# Substitutions in a minibinder against ribosomal protein L18e

The target is the 50S ribosomal protein L18e from a Thermoplasmata archaeon.

Target sequence: MAPILDKQNPELSHAVRELQIAAKVNDAAIWGAVAQRLGRARHQTNPVNVGHLNRLVRGEEVVVVPGKLLADGSISKPITVAAFQCSPAARSKIQAAGGVVLTIHELIKSKPDGAGVRIFG

Starting binder sequence: QKESFQDKIIKFLEKIKKKIKAAGKDTKKIKKTAKEIEKDYEEFVKEALEYEEEYEDDDFEFLMILLKENVKIMIKRLMKRLKKVAKKQQ

The predicted pose of the binder on its target:
């Protein structure tokens, strides 16, 4: 039930706690779902590649990746994506398509109720 | 038996959220609520610091930062409501 808190990874613990608090305070179940997926054991997470996002998004969408965003494939759609971790190559590809890469913290601040946000990962 | 510090923060923020909702659009109630929230926050922080070692959460400092940030945002939104209501009453 509770996400795994790793003492050796404070970035993960901080993100999980921020999401859990945001879910309750903003009545936004999506942040709870992101926290739960982000807190899964490392072998249970699947990185998300930009090509995967490009095939599934419908243009100027806002998405959240509870894990790693990687650069395999191509992307032409100008999405706003928040990822827990994002490779430099993935960031470059998103930006080249006219999109924006955010931290999960920044996404919560800009969309506290999570309206319209889709989870990939 | 023991409540985590994170759970105490969530309960406190939910309490503040309810007070903000109850203030409505009455300028006197909004002003009173803002003062109550500041007092409640100061009391919560004082108690939390006095009993820091009794909490089982090992991320106390980070959680205090999150608490402060959330309270600041809630007060800012409440003060924006006050300005709107006050201008309509002129």

Every structure and every effect on binding described here is a computational prediction, not an experimental measurement.

## p.Phe62Gln/p.Met74Tyr

Both substitutions lie in the binder's third helix, where Phe62 rests against target His14 and Met74 grazes target Val25. The pair is strongly disfavored by the calculation, and the variant cannot be placed reliably on the target. Removing an aromatic contact or adding bulk near Val25 could each be responsible. The starting sequence remains the working design.

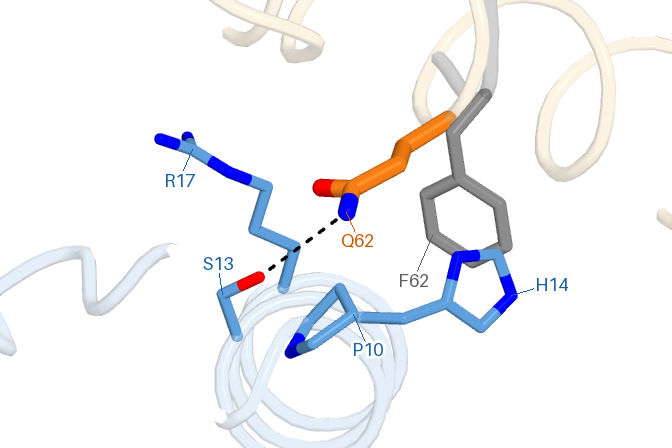
The p.Phe62Gln site near target Pro10, Ser13, His14 and Arg17, with the old side chain in gray, the new one in orange and target residues in blue. Each close-up shows one of several predicted models, with close polar atoms joined by dashes; the discussion ignores those that don't recur across predictions.

## p.Leu63Tyr

Binder Leu63, in helix 3, lies against target Arg17. Tyrosine brings a large predicted loss and leaves the binding geometry uncertain. An arginine offers a nonpolar stem as well as a charged tip, and leucine may fit alongside it where a longer, rigid ring cannot.

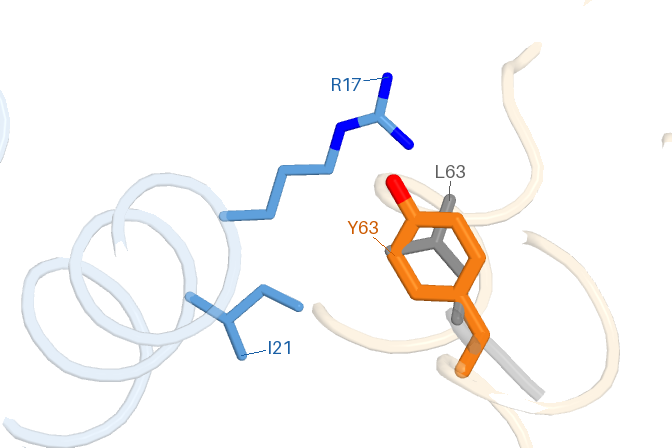
The p.Leu63Tyr site with target Arg17 and Ile21.

## p.Leu66Ile

One helical turn along, binder Leu66 contacts target Glu18. With isoleucine, predicted binding is essentially unchanged. Ile66 keeps the Glu18 contact and also reaches target Ile21, which suggests that either branching pattern fits as long as size and hydrophobicity are preserved. The working design retains leucine.

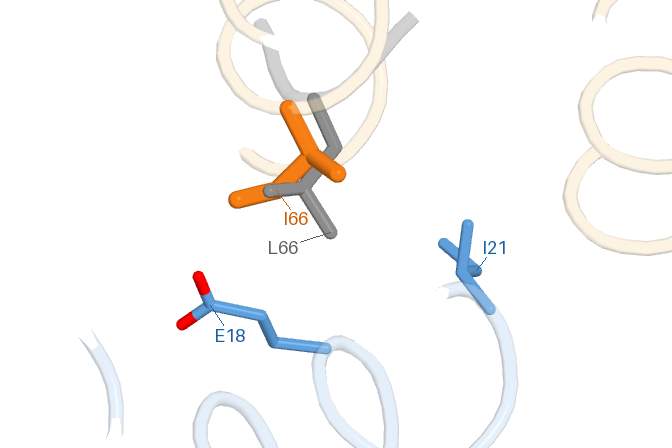
The p.Leu66Ile site with target Glu18 and Ile21.

## p.Gln6His

In the binder's first helix, Gln6 hydrogen-bonds to target Arg17 and Gln20 and lies against Arg17 and Ile21. Histidine is disfavored by the calculation.

His6 preserves the packing and the bond to Gln20, but not the bond to Arg17. Elsewhere, binder Lys17 loses its hydrogen bond to the backbone of target Val25, and binder Ile73 leaves target Lys109. Binder Leu66, Met74 and Arg77 gain contacts with target Ile21, Val25 and Asn26, respectively. The cost may come from this wider rearrangement as much as from position 6 itself.

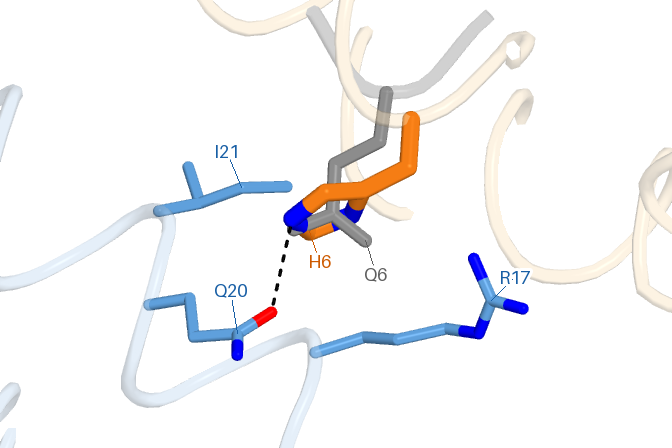
The p.Gln6His site with target Arg17, Gln20 and Ile21.

## p.Asp59Gly/p.Leu66Ser

Binder Asp59, near the start of helix 3, hydrogen-bonds to target Ser13 and His14 and forms a salt bridge with Arg17, against which it also rests. Leu66 touches target Glu18. Replacing both produces a large predicted loss, with no dependable model of the complex. The variant gives up a charged anchor and a hydrophobic side chain at once, so their contributions cannot be separated.

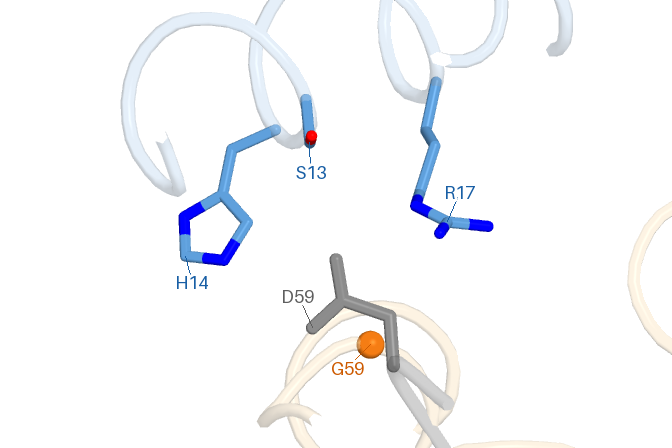
The p.Asp59Gly site with target Ser13, His14 and Arg17.

## p.Asp59Asn

Here only Asp59, the partner of target Ser13, His14 and Arg17, is changed. The calculation strongly disfavors asparagine and finds no convincing placement for the binder. Asparagine has nearly the shape of aspartate and can still form hydrogen bonds, so the negative charge facing Arg17 is probably what is missed.

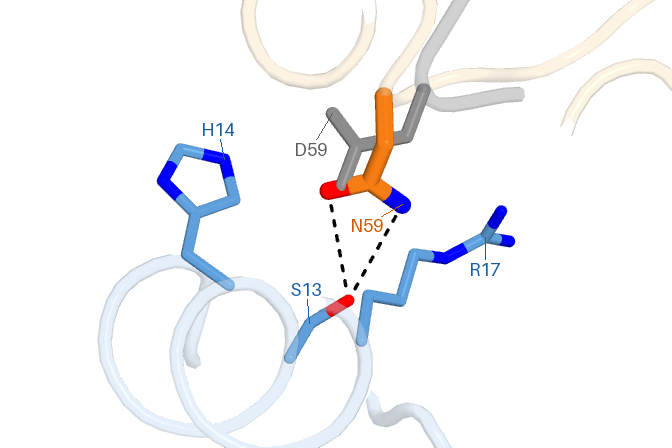
The p.Asp59Asn site with target Ser13, His14 and Arg17.

## p.Leu66Asp

This substitution puts a carboxylate in place of the leucine that touches target Glu18. The result is a predicted loss. The binder adopts a different pose, in which Asp66 contacts target Lys68 and forms a salt bridge with it. An acid is plausibly unwelcome beside Glu18, unlike leucine or isoleucine, and the new ion pair does not appear to compensate.

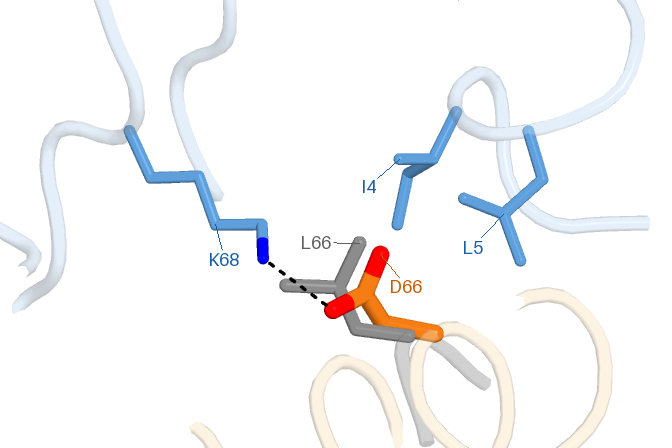
The p.Leu66Asp site with target Ile4, Leu5 and Lys68, shown with the two binders superposed.

## p.Asp59Tyr

An aromatic ring now replaces the aspartate that engages target Ser13, His14 and Arg17. A large predicted loss follows, and the pose is unresolved. Tyrosine could in principle stack on an arginine, but like glycine and asparagine it lacks the charge this position seems to need.

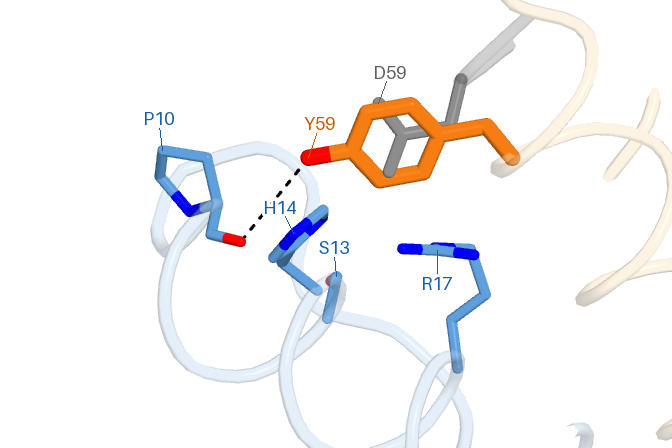
The p.Asp59Tyr site with target Pro10, Ser13, His14 and Arg17.

## p.Phe62Leu/p.Leu63Glu

Binder Phe62 and Leu63 lie against target His14 and Arg17, respectively. Together, their substitutions are heavily disfavored by the calculation, which yields no trustworthy complex. Glutamate might seem a natural partner for Arg17, but it removes a hydrophobic side chain from an already acidic stretch of the binder. The change at position 62 may also contribute.

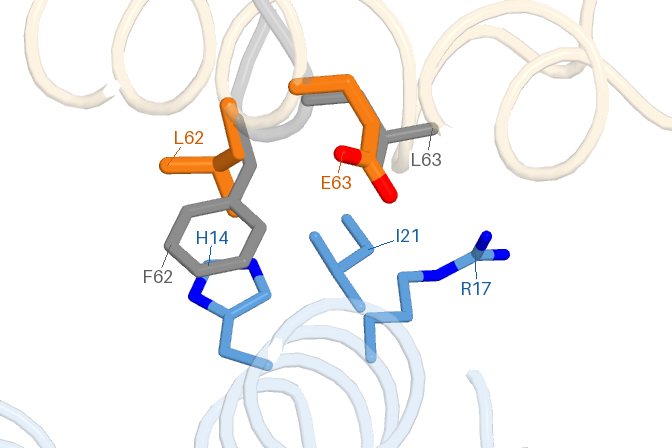
The p.Phe62Leu/p.Leu63Glu sites, overlaid on the working design's pose, with target His14, Arg17 and Ile21.

## p.Gln6Glu

Glutamate keeps the shape of binder Gln6, whose amide bonds to target Arg17 and Gln20 beside Ile21. The predicted loss is large, and no pose is well supported. Glutamate cannot donate a hydrogen bond, and its charge may be costly to bury near Ile21. These are tentative explanations, since the nearby arginine might have been expected to welcome an acid.

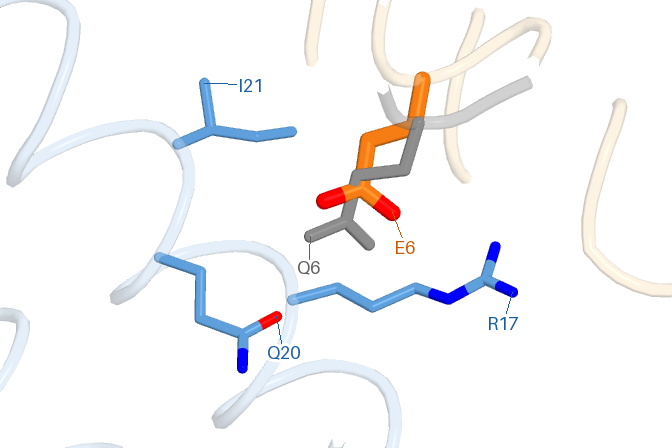
The p.Gln6Glu site with target Arg17, Gln20 and Ile21.

## p.Asp57Thr/p.Phe62Asp

In helix 3, binder Asp57 forms a salt bridge with target Arg17, while Phe62 leans on target His14. The pair is favored by the calculation and becomes the working design.

Thr57 makes no persistent contact with the target. Asp62 stays against His14, adds a hydrogen bond to it and takes up a salt bridge with Arg17. Binder Leu66 gains contacts with target His14, Arg17 and Ile21, while binder Gln6 loses touch with Arg17.

In effect, a negative charge moves along the helix to where it can serve both His14 and Arg17. That is a plausible source of the gain, although neither substitution is tested alone.

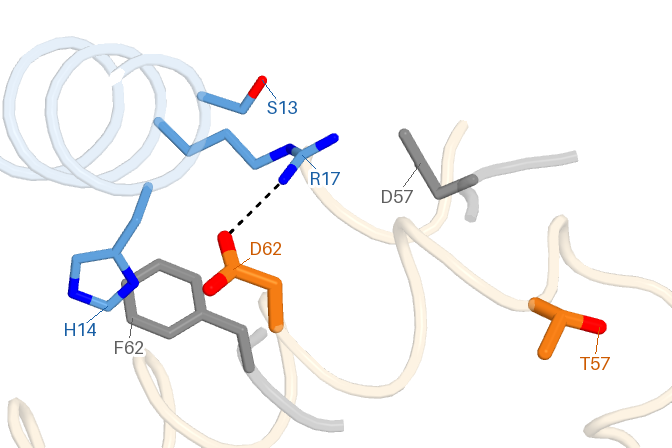
The p.Asp57Thr/p.Phe62Asp sites with target Ser13, His14 and Arg17.

## p.Glu69Asn/p.Asn70Asp

Binder Glu69, which pairs with target Lys109 in the starting design, now sits near the like charge of target Glu18. Its neighbor Asn70 brushes target Ile21. Changing both gives a large predicted loss and an ill-defined complex. Any relief of repulsion at position 69 may be outweighed by a charge beside nonpolar Ile21, or Glu69 may matter more than its contacts suggest.

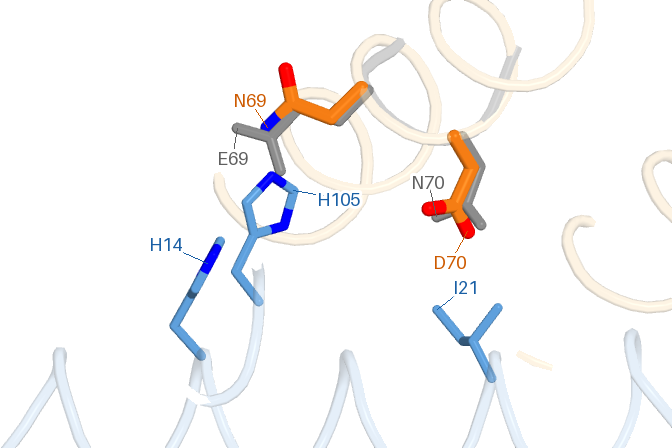
The p.Glu69Asn/p.Asn70Asp sites, overlaid on the working design's pose, with target His14, Ile21 and His105.

## p.Asp59Pro

In the working design, binder Asp59 still forms its salt bridge with target Arg17. Proline is strongly disfavored by the calculation. Pro59 touches Arg17 but cannot pair with its charge. As with the other replacements here, the missing carboxylate is the likely cause, and Asp62 does not seem to make it redundant.

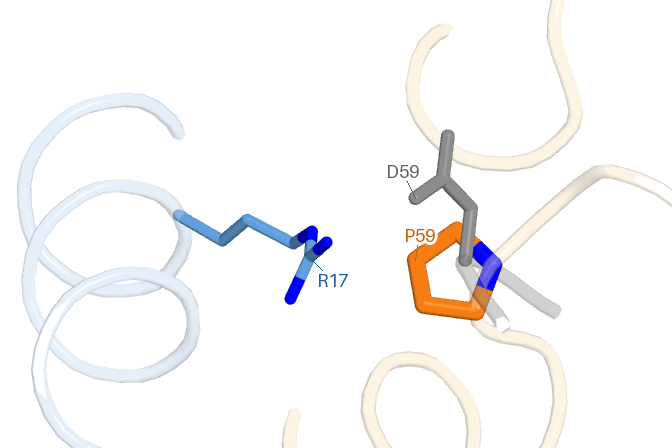
The p.Asp59Pro site with target Arg17.

## p.Gln6Asn

Binder Gln6 at this stage hydrogen-bonds to target Gln20 and rests on Ile21. Shortening it by one methylene causes a large predicted loss, and the binder's placement becomes doubtful. The amide is preserved, so reach may be the problem: asparagine is perhaps too short to cover Ile21 while meeting Gln20.

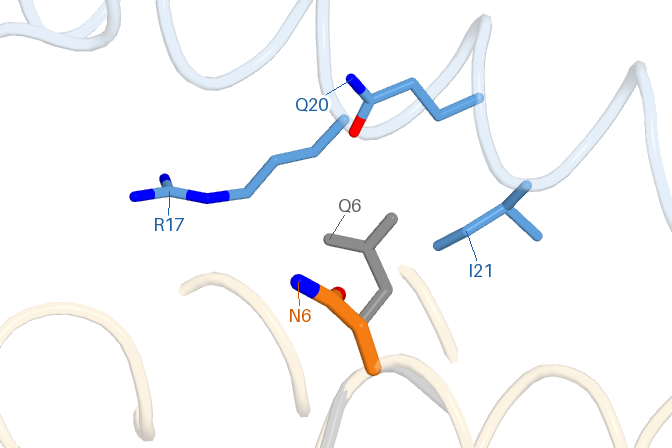
The p.Gln6Asn site, overlaid on the working design's pose, with target Arg17, Gln20 and Ile21.

## p.Glu61Asp

Binder Glu61 belongs to helix 3 and has no lasting contact with the target. The calculation disfavors aspartate by a wide margin and settles on no reliable pose. Interface contacts do not explain this. Aspartate supports helices less well than glutamate, so it might unsettle the segment carrying Asp59 and Asp62.

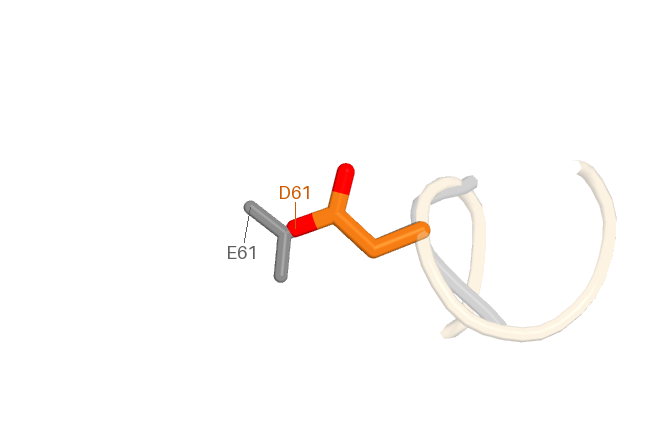
The p.Glu61Asp site, overlaid on the working design's pose, with no target residue close enough to be drawn.

## p.Glu69Thr

This variant changes only binder Glu69, the acid near target Glu18. Threonine incurs a large predicted loss, with no credible binding geometry. Simple removal of repulsion would suggest the opposite. Both threonine and the earlier asparagine are shorter and poorer helix formers than glutamate, which may matter, but the contacts leave the cause open.

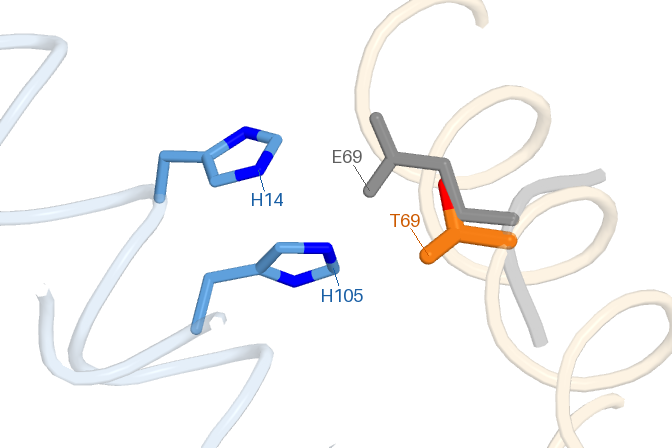
The p.Glu69Thr site with target His14 and His105.

## p.Ile65Ser

Binder Ile65, in helix 3, makes only glancing contact with target His14. Serine gives a predicted gain and is carried into the working design. Ser65 is just as marginal a partner for His14, but binder Glu69, one turn away, now lies against target His105 and hydrogen-bonds to it. The benefit may therefore be indirect, with the smaller side chain giving its neighbor room to settle.

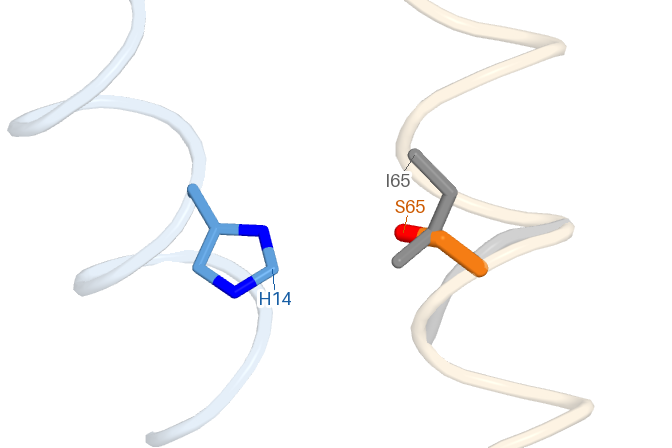
The p.Ile65Ser site with target His14.

## p.Asp62Ala/p.Leu63Asp

Binder Asp62 engages target His14 and Arg17, and Leu63 lies along Arg17. Shifting the acid by one position in this way is strongly disfavored by the calculation, and the complex is no longer modelled with confidence. Adjacent helical residues point about 100 degrees apart, so Asp63 is unlikely to reproduce the bonds of Asp62. The leucine is also lost, and either change could account for the result.

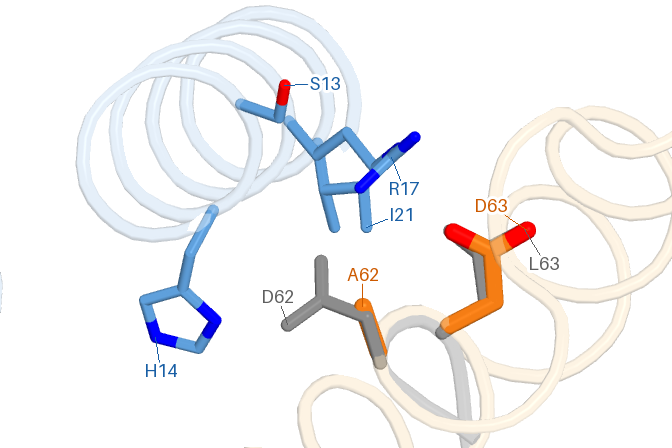
The p.Asp62Ala/p.Leu63Asp sites, overlaid on the working design's pose, with target Ser13, His14, Arg17 and Ile21.

## p.Gln6Trp

Tryptophan replaces the binder glutamine that bonds to target Gln20 and touches Ile21. The calculation favors it, and the variant becomes the working design.

Trp6 gives up the hydrogen bond but spreads across target Pro3, Arg17, Gln20 and Ile21, and the pose shifts. Binder Ile10 leaves target Ile21 and Lys24, and binder Leu13 moves from target Val25 to Ile21. Binder Lys17 gains a hydrogen bond to the backbone of target Lys24, while binder Glu69 again approaches target Glu18.

The broad indole probably covers this patch more fully than glutamine, histidine, glutamate or asparagine can, and that coverage appears to be worth more than the lost bond.

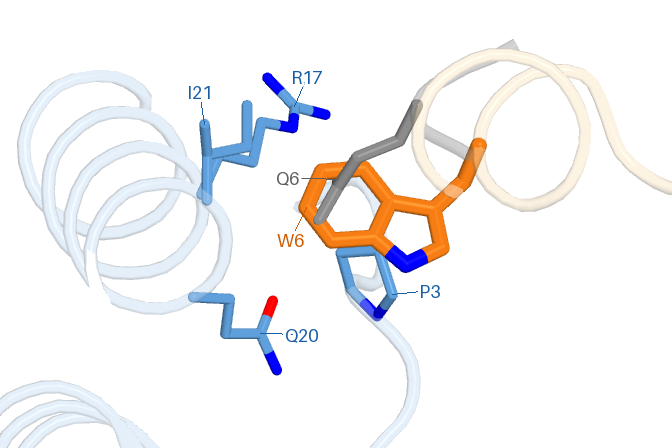
The p.Gln6Trp site with target Pro3, Arg17, Gln20 and Ile21.

## The final design

The best design overall is p.Gln6Trp/p.Asp57Thr/p.Phe62Asp/p.Ile65Ser. It shows a large predicted gain over the starting binder, and its interface is modelled with confidence.

Final binder sequence: QKESFWDKIIKFLEKIKKKIKAAGKDTKKIKKTAKEIEKDYEEFVKEALEYEEEYETDDFEDLMSLLKENVKIMIKRLMKRLKKVAKKQQ

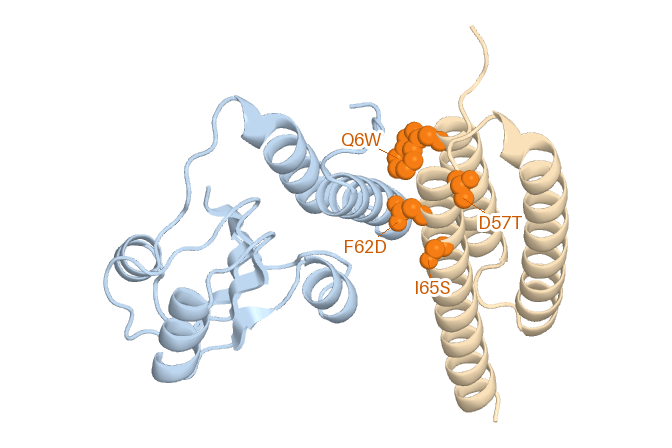
The whole final complex, with the target in pale blue, the binder in pale orange and the side chains that differ from the start as orange spheres.

## What the target wants from a binder

The predictions favor a binder whose first and third helices meet the target helix running from His14 to Val25, with Arg17 and Ile21 at the center. Aspartates at binder positions 59 and 62 both pair with target Arg17, and Asp62 also bonds to His14. The evidence is firmest for Asp59, where every uncharged replacement tried is strongly disfavored. Asp62 is supported only in combination with Thr57.

Beside these charges, the calculation prefers nonpolar coverage: tryptophan at binder position 6, leucine at 63, and leucine at 66, where isoleucine is tolerated in the starting design. Binder Leu13 and Asn70 also touch target Ile21, and Met74 covers target Val25. At the rim, binder Lys17 pairs with target Asp27, Arg77 bonds to target Asn26, and Glu56 rests on target Lys7, although these contacts are not tested individually. A small serine is preferred to isoleucine at binder position 65.

The predictions argue against an acid at binder position 6 or 66, histidine or asparagine at 6, and tyrosine at 63. Acids at 63 and 70 are suspect too, though they appear only in paired substitutions. Binder Glu61 and Glu69 are best retained, since their modelled replacements are costly even though their contacts make them look dispensable.